Scientist: The target is a carboxymuconolactone decarboxylase family protein from Paenibacillaceae: MQNHMPKMVESYHHFTAECFREGALSASEKQLIALGISLINNNEVCTYYHVEEALQHGATQEQVLEAAAVAAALGGGHAMSQGVTRVQEALHQAGKTVQ

The starting binder is a nanobody: QVQLQESGGGLVQAGGSLRLSCAASAAISDFLIVGWYRQAPGKERAAAAAATHRGIIFAADSVKGRFTISRDNAKNTVYLQMNSLKPEDTAVYYCAADYTPGHEPDYWGQGTQVTVSS

The predicted pose of the binder on its target:
């Protein structure tokens, strides 16, 4: 799909990058919001990405887990357990890299 | 503008291995996520394995421990090593790359067929 509309994809990429820049919300706060959205949408790949990006922009592991908890509260029990497992796995991978 | 081209698919017996390659026309280091998706007959396309640009790896539960994604920035190529293949792994495998996290990948390859016979 995107391979057919390169100018549209480039414009969307620029828009998205601007949305995530530091502003009234910090870059880490924006990544935590995106994590919550990824969990609600059951986007497995983006869940890992946004955990990584939140940490890179200064979020703590506790803040990441709280964002996941908010998404779990809205997303229901079964989806919550799968999403939390993916967040914990991403945190584990990031901790190994940092250590 | 970005072209992704898969190779390495084919017919293999259960228990066998294949290595898929995805050559990119742009630097793979510029993508925030690269990955392999697959679509089995009658099923929706789903992520099999993906890697973030900082090295965090996703693998679907059904392939964890058997599939390994890697990249070679010098050759501008993403790989999927598939070991211990099962008939359930039969699918069209697509390379994908993403500048824009939080939704479907921005760029897709044409797909390569992997068929695992019993």
């Amino acid at each position: 799909m995107q391979n057919h509309m390169p100018k549209m994809v480039e414009s969307y990429h620029h828009f998205t990058a601007e949305c995530f820049r530091e502003g009234a919300l910090s870059a880490s706060e924006k990544q935590l919001i995106a994590l919550g959205i990824s969990l609600i949408n059951n986007n497995e790949v983006c869940t890992y990405y946004h955990v990584e990006e939140a940490l890179q922009h200064g979020a703590t592991q506790e803040q990441v887990l709280e964002a996941a908890a908010v998404a779990a509260a809205l997303g229901g029990g079964h989806a919550m357990s799968q999403g939390v497992t993916r967040v914990q796995e991403a945190l584990h991978q990031a901790g190994k890299t940092v250590q | 503008q970005v072209q992704l081209q898969e190779s390495g698919g084919g017919l293999v017996q259960a228990g066998g291995s294949l290595r898929l390659s995805c050559a990119a026309s742009a630097a793979i280091s510029d993508f925030l996520i690269v990955g392999w998706y697959r679509q089995a007959p009658g099923k929706e396309r789903a992520a099999a394995a993906a890697a973030t640009h900082r090295g965090i790896i996703f693998a679907a539960d059904s392939v964890k421990g058997r599939f390994t994604i890697s990249r070679d920035n010098a050759k501008n190529t993403v790989y999927l090593q598939m070991n211990s293949l099962k008939p359930e792994d039969t699918a069209v495998y697509y390379c994908a790359a993403d500048y824009t996290p939080g939704h479907e990948p921005d760029y897709w390859g044409q797909g390569t067929q992997v068929t695992v016979s019993s």

How does it sit?

Colleague: Every structure and outcome here reflects a computed view of the interface, with no laboratory measurement behind it. Numbering runs sequentially along each chain. The binder's Leu32, Ile33, Ala50 and Phe58 cover a helical patch of target Val45, Tyr48 and Tyr49, while its Thr52 and Arg54 engage target Glu52 and Glu53. CDR3 lies along target Val9, Tyr12, His13 and Thr16.

Scientist: The first round puts serine in place of Ile57 and arginine in place of Phe58. Does the binder gain or lose affinity?

Colleague: It loses predicted affinity. Ile57 made a backbone hydrogen bond to target Gln93, and Phe58 rested against target Glu44, Val45 and Tyr48. Losing that ring may matter, but neither new residue can be placed reliably.

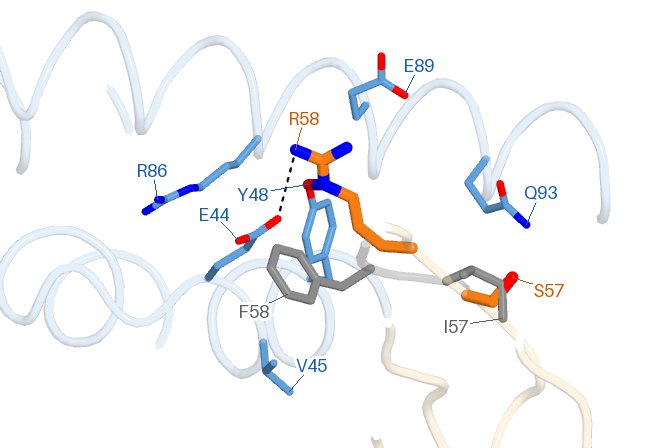
Serine in place of Ile57 and arginine in place of Phe58, old side chains gray and new orange, with target Glu44, Val45, Tyr48 and Gln93 in blue. These views use one predicted model apiece and draw its polar contacts as dashes; the text follows the consensus of the predictions, so the two can differ.

Scientist: Does isoleucine in place of Pro105 make the association less stable?

Colleague: No, modelled stability is about the same. Either CDR3 residue only grazes target Gln2, so proline stays.

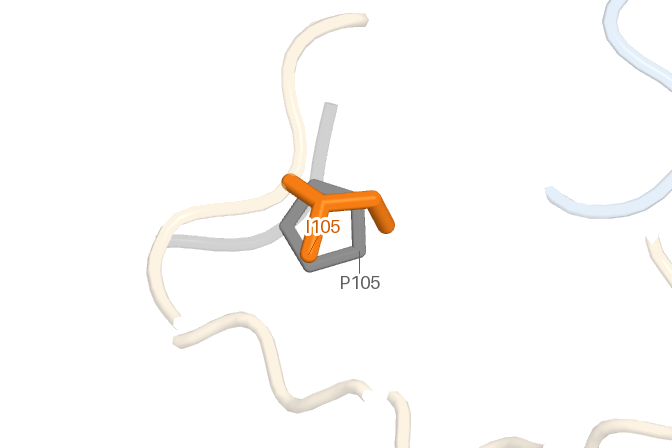
Isoleucine in place of Pro105, with no target residue close enough to draw.

Scientist: Do valine in place of Pro101 and methionine in place of Tyr107 reduce affinity?

Colleague: No, predicted affinity seems steady. Valine keeps target Tyr49 and trades target His50 for Thr16 and Phe20, while methionine gives up packing against target Asn3 and Val9. Neither swap is kept.

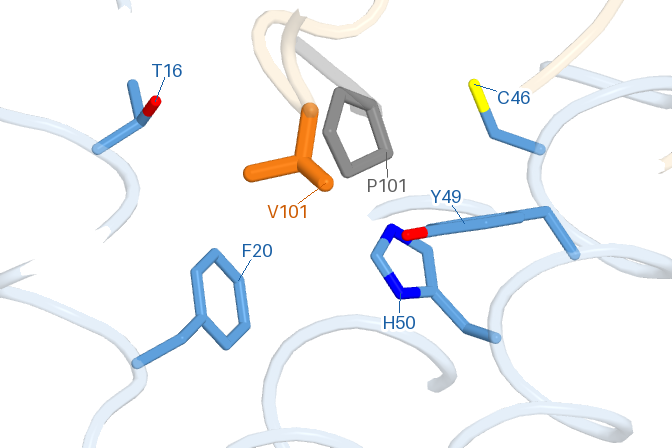
Valine in place of Pro101, near target Thr16, Phe20, Tyr49 and His50.

Scientist: Is serine in place of Pro101 a gain or a loss?

Colleague: A gain in predicted affinity, making this the best design so far. Proline leaned on target Tyr49 and His50; serine meets target Thr16 and Phe20, with a backbone hydrogen bond to Thr16. Removing proline's ring frees a backbone amide and may let CDR3 settle better. Binder Tyr99 and His103 also gain hydrogen bonds to target Glu10 and Ser38, respectively.

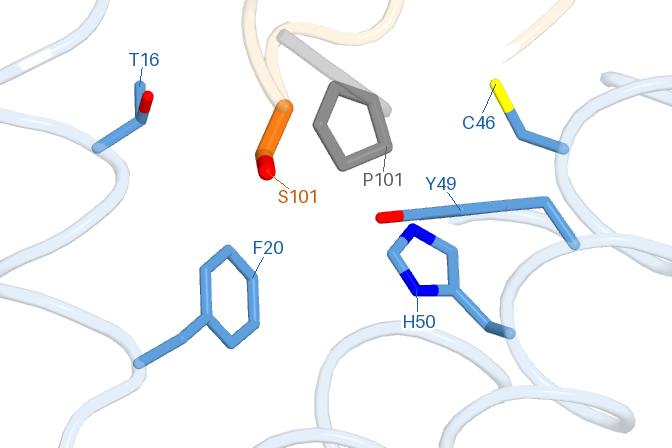
Serine in place of Pro101, near target Thr16, Phe20, Tyr49 and His50.

Scientist: Does asparagine in place of Thr52 destabilize that complex?

Colleague: Yes, it is predicted to be far less stable. This CDR2 threonine touched target Tyr49 and hydrogen-bonded to target Glu52. Its compact pairing of methyl and hydroxyl may suit that spot, though asparagine's position is uncertain.

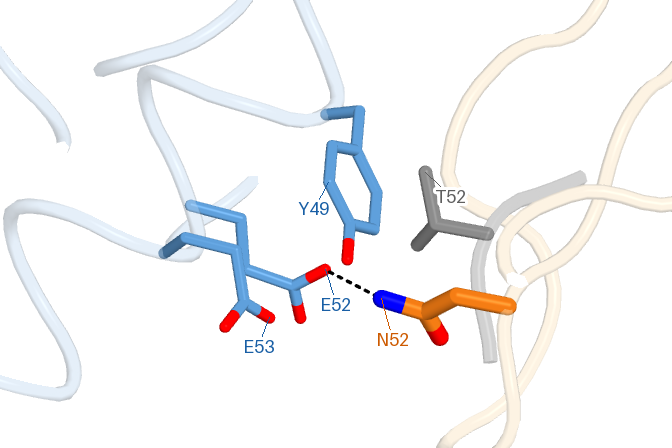
Asparagine in place of Thr52, near target Tyr49, Glu52 and Glu53.

Scientist: Do valine in place of Ile56 and tryptophan in place of Phe58 reduce affinity?

Colleague: Yes, computed affinity seems to decrease. Valine keeps target Glu52 but loses target Tyr48, Gln93 and Ala94, while the bulkier tryptophan finds no new partners. Either swap could be responsible.

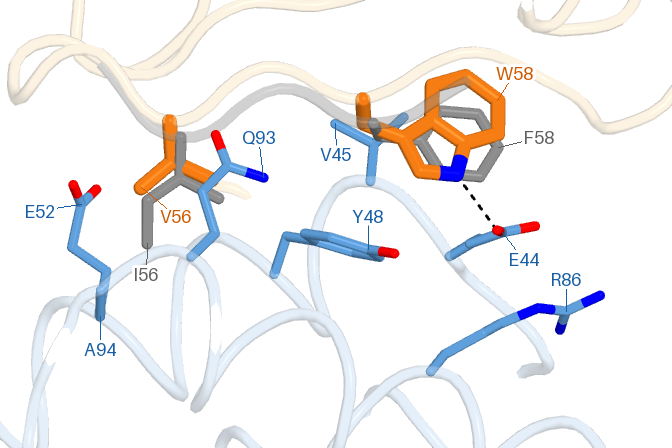
Valine in place of Ile56 and tryptophan in place of Phe58, near target Val45, Tyr48 and Glu52.

Scientist: What about tyrosine in place of Phe58 with phenylalanine in place of Asp98?

Colleague: The binder gains predicted affinity, and both carry forward. Tyrosine preserves the ring's packing and adds a hydrogen bond to target Glu44. Asp98 had no steady partner, whereas phenylalanine covers target Val45 and Cys46, a nonpolar surface. Both look helpful, but their contributions can't be separated.

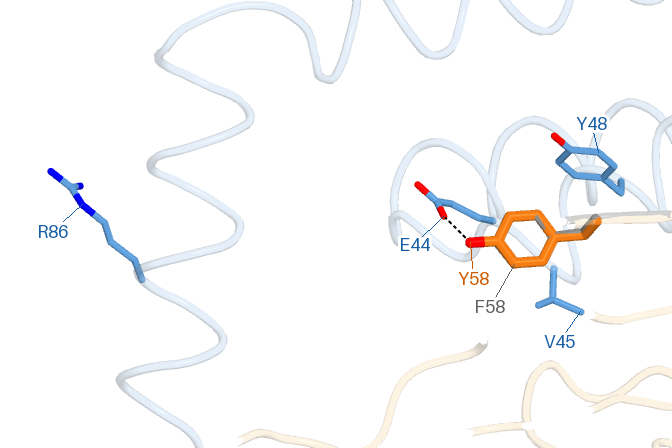
Tyrosine in place of Phe58, near target Glu44, Val45 and Tyr48.

Scientist: Do aspartate in place of Glu104 and arginine in place of Tyr107 weaken the association?

Colleague: Yes, modelled stability falls sharply. Glu104 had no lasting contact, and aspartate only brushes target Asn43. Arginine, like tyrosine, skims target Gln2 and Val9. Backbone hydrogen bonds to target Glu52 and Thr16 disappear elsewhere, suggesting an indirect effect.

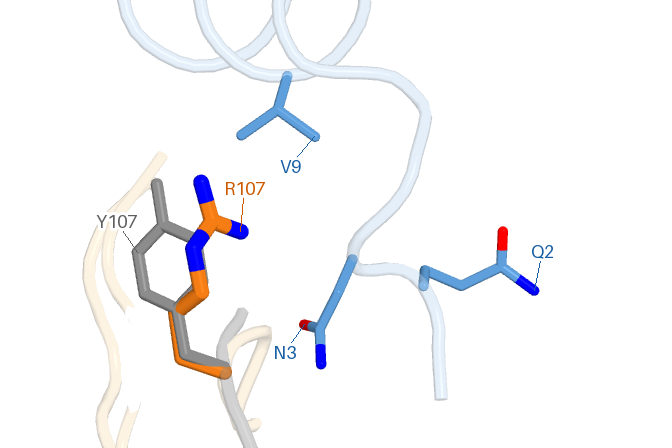
Arginine in place of Tyr107, near target Gln2, Asn3 and Val9, with the old binder overlaid on the new pose.

Scientist: Does glutamate in place of Tyr107, alone, reduce affinity?

Colleague: Yes, predicted affinity drops greatly. Tyrosine's faint contacts vanish, as do binder Tyr58's bond to target Glu44 and binder Phe98's packing against target Cys46. Charge may be unwelcome here, though the local contacts hardly explain so large a loss.

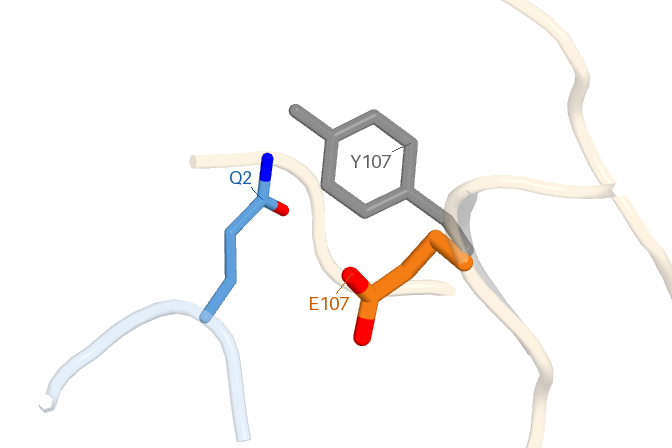
Glutamate in place of Tyr107, near target Gln2, with the old binder overlaid.

Scientist: Do valine in place of Ala50 and leucine in place of Gly55 gain or lose affinity?

Colleague: They lose a great deal in the prediction. Valine still meets target Val45, while position 55 exchanges a glancing contact with target Glu52 for one with target Thr97. Added bulk may displace CDR2, since binder Ile56 loses its backbone bond to target Glu52.

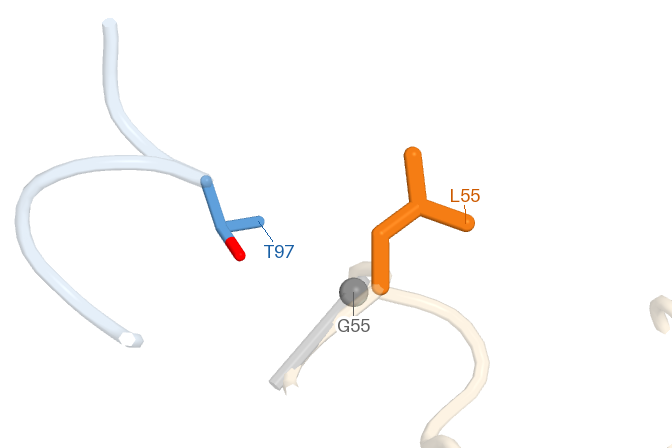
Leucine in place of Gly55, near target Thr97, with the old binder overlaid.

Scientist: Is the association less stable with phenylalanine in place of Leu32 and methionine in place of Tyr107?

Colleague: Yes, it is expected to be. The CDR1 ring keeps target Tyr49 and adds target His13, but methionine holds no steady contact, and binder Ser101 stops packing against target Thr16.

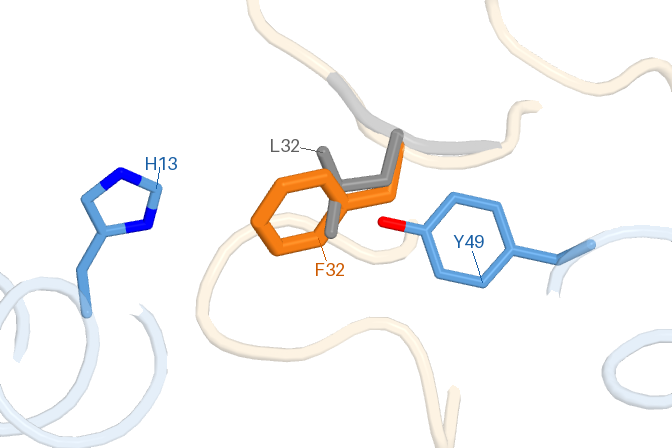
Phenylalanine in place of Leu32, near target His13 and Tyr49, with the old binder overlaid.

Scientist: Does leucine in place of Ile56 reduce affinity?

Colleague: No, computed affinity seems steady, so isoleucine stays. Leucine retains target Tyr48 and Glu52 and also reaches target Ala90, Gln93 and Ala94. That extra packing apparently adds little.

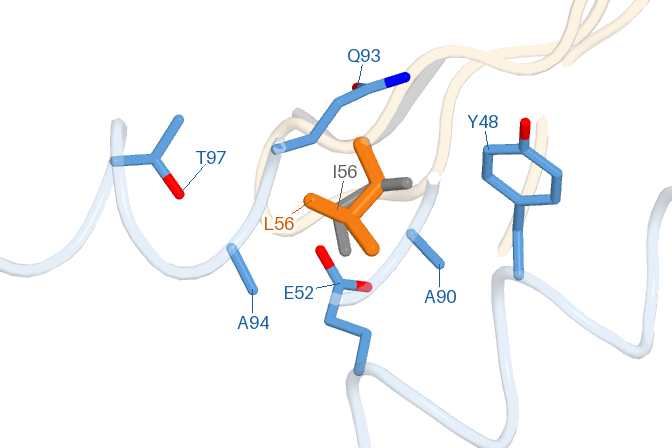
Leucine in place of Ile56, near target Tyr48, Glu52 and Gln93, with the old binder overlaid.

Scientist: How does a round with valine in place of Thr100 and arginine in place of Gly102 fare?

Colleague: It loses predicted affinity. Valine lacks threonine's hydroxyl and keeps target His13 but not Tyr12. Where glycine made only light contact, arginine reaches target Phe20 and Tyr49 and hydrogen-bonds to target Thr16 and His50. However, binder Tyr99 loses its backbone bond to target His13, so the loop may sit less well.

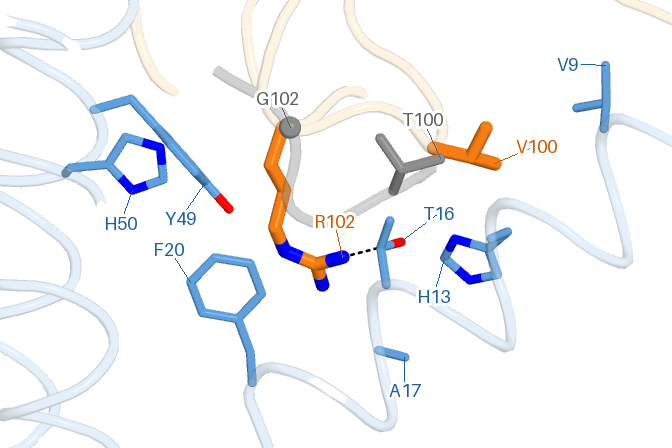
Valine in place of Thr100 and arginine in place of Gly102, near target His13, Thr16, Phe20 and His50.

Scientist: Do valine in place of Leu32 and tryptophan in place of Thr100 destabilize the complex?

Colleague: Yes, modelled stability declines. Valine still touches target Tyr49. Tryptophan leaves target Tyr12 and spreads over His13, Thr16 and Ala17 on that helix. Binder Tyr99 again loses its backbone bond, perhaps through crowding.

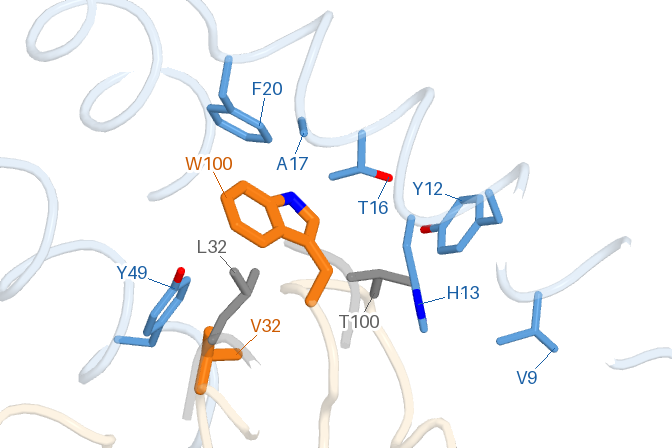
Valine in place of Leu32 and tryptophan in place of Thr100, near target His13, Thr16, Ala17 and Tyr49.

Scientist: Do leucine in place of Ile56 and serine in place of Tyr99 reduce affinity?

Colleague: Yes, predicted affinity seems to decrease. Leucine repeats the contacts it made when neutral alone, which points to serine. It hydrogen-bonds to target His13 but gives up tyrosine's packing across target Val9, Glu10 and His13, along with the bond to Glu10.

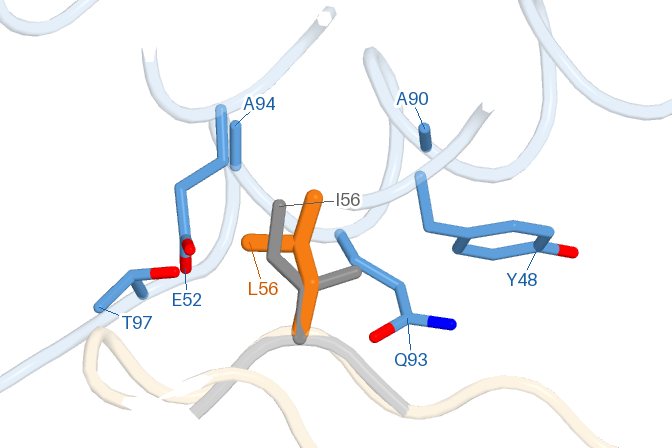
Leucine in place of Ile56, near target Tyr48, Glu52 and Ala94, with the old binder overlaid.

Scientist: And alanine in place of Ile56 with serine in place of Thr100: gain or loss?

Colleague: A gain in computed affinity, and both join the best design so far. Alanine preserves the contacts with target Tyr48 and Glu52 using less bulk. Serine stays against target Tyr12 and His13 and hydrogen-bonds to the latter's backbone, while binder Ser101 gains a bond to target Tyr49. Smaller residues may seat the loops better, though neither swap earns the credit alone.

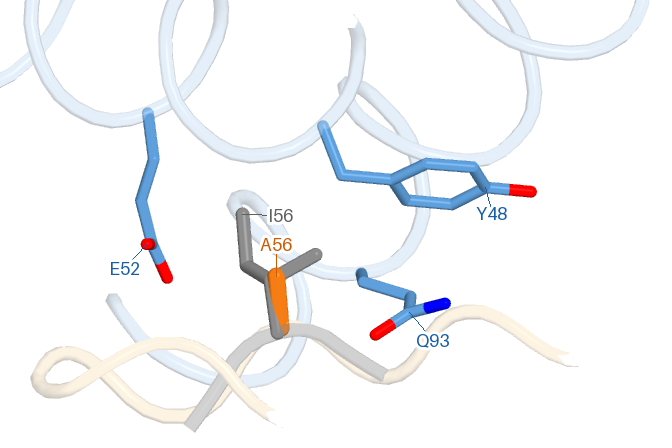
Alanine in place of Ile56, near target Tyr48, Glu52 and Gln93, with the old binder overlaid.

Scientist: Do methionine in place of Ala50 and phenylalanine in place of Gly102 make the association less stable?

Colleague: Yes, according to the prediction. Methionine, like alanine, meets target Val45. Phenylalanine lies against target Thr16, Phe20, Cys46, Tyr49 and His50, but binder Ser101 loses its hold on target Thr16, Phe20 and Tyr49. The ring may be displacing a useful neighbour.

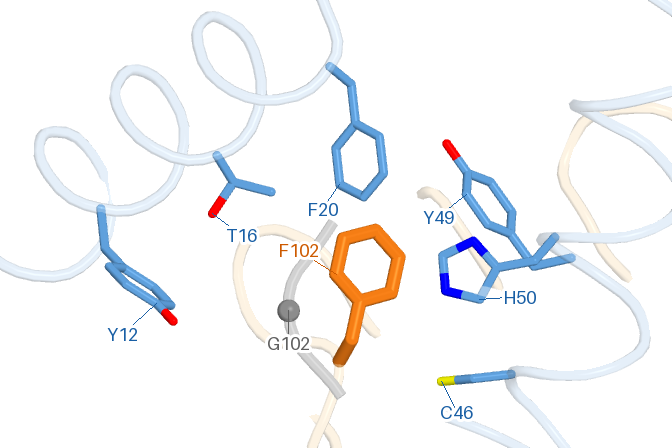
Phenylalanine in place of Gly102, near target Thr16, Phe20, Tyr49 and His50.

Scientist: Does serine in place of Arg54 reduce affinity?

Colleague: Yes, modelled affinity seems lower. Arginine lay along target Glu52, Glu53 and Gln56, forming a salt bridge with Glu53. Serine offers only a hydrogen bond to target Gln56, so this acidic patch probably prefers a long, positive side chain.

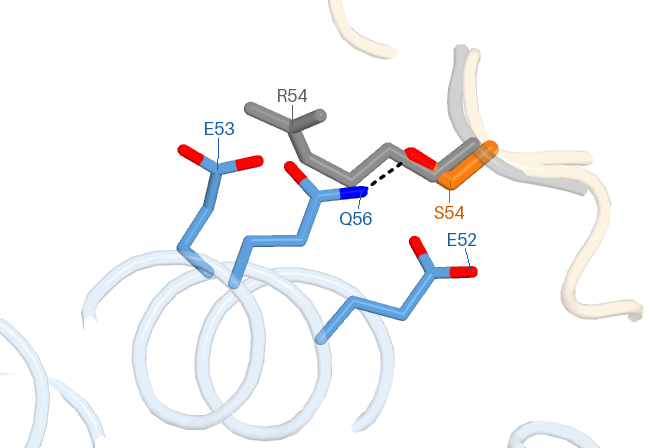
Serine in place of Arg54, near target Glu52, Glu53 and Gln56.

Scientist: Does the binder gain or lose with phenylalanine in place of Ile33 and glycine in place of Ser101?

Colleague: Predicted affinity falls steeply. Phenylalanine keeps target Val45 and Tyr49 and adds target Cys46, but glycine merely grazes target Thr16, losing serine's hydrogen bonds and packing. A looser CDR3, a crowded CDR1 or both could explain it.

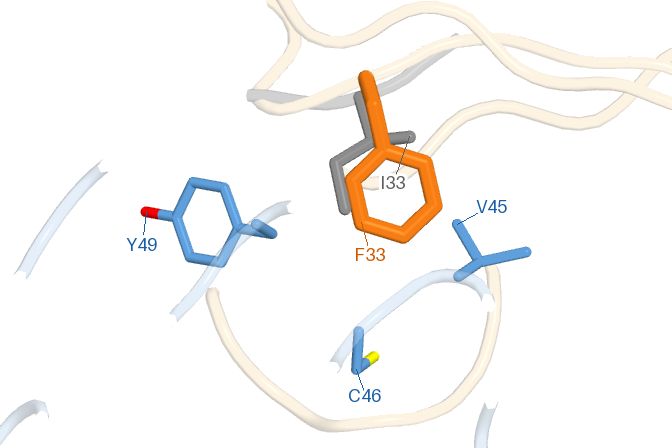
Phenylalanine in place of Ile33, near target Val45, Cys46 and Tyr49.

Scientist: Which design is best overall?

Colleague: The one carrying Ala56, Tyr58, Phe98, Ser100 and Ser101: QVQLQESGGGLVQAGGSLRLSCAASAAISDFLIVGWYRQAPGKERAAAAAATHRGAIYAADSVKGRFTISRDNAKNTVYLQMNSLKPEDTAVYYCAAFYSSGHEPDYWGQGTQVTVSS

It is predicted to bind far better than the starting design, with a confidently modelled interface.

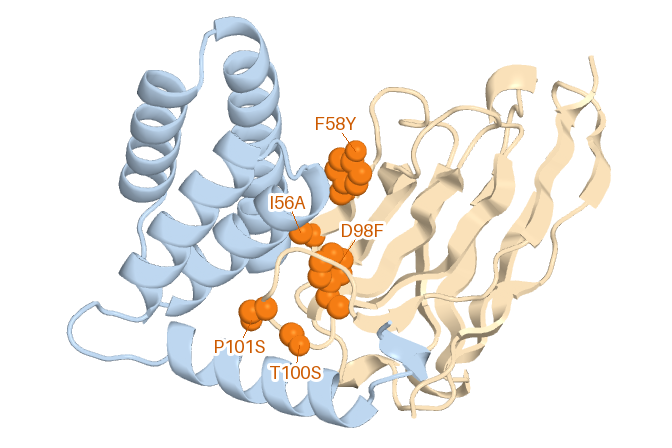
The final complex, target pale blue and binder pale orange, with side chains that differ from the start as orange spheres.

Scientist: So what does this target want from a binder?

Colleague: The predictions favor nonpolar cover over target Val45, Cys46, Tyr48 and Tyr49, supplied by binder Leu32, Ile33, Ala50, Ala56, Tyr58 and Phe98. The surrounding acids suit polar partners: binder Tyr58 for target Glu44, binder Thr52 for target Glu52, and positively charged binder Arg54 for target Glu53.

In CDR3, they favor aromatic Tyr99 against target Glu10 and His13, followed by small hydrogen-bonding serines at 100 and 101 facing target His13, Thr16 and Tyr49.

They argue against asparagine at binder position 52, serine at 54 or 99, and charge at 107, most clearly glutamate. Extra bulk at 50, 55, 100 and 102 also looks unfavorable, though that evidence comes from paired swaps. Larger side chains often add contacts without improving predicted binding, so check whether their neighbours keep their hydrogen bonds.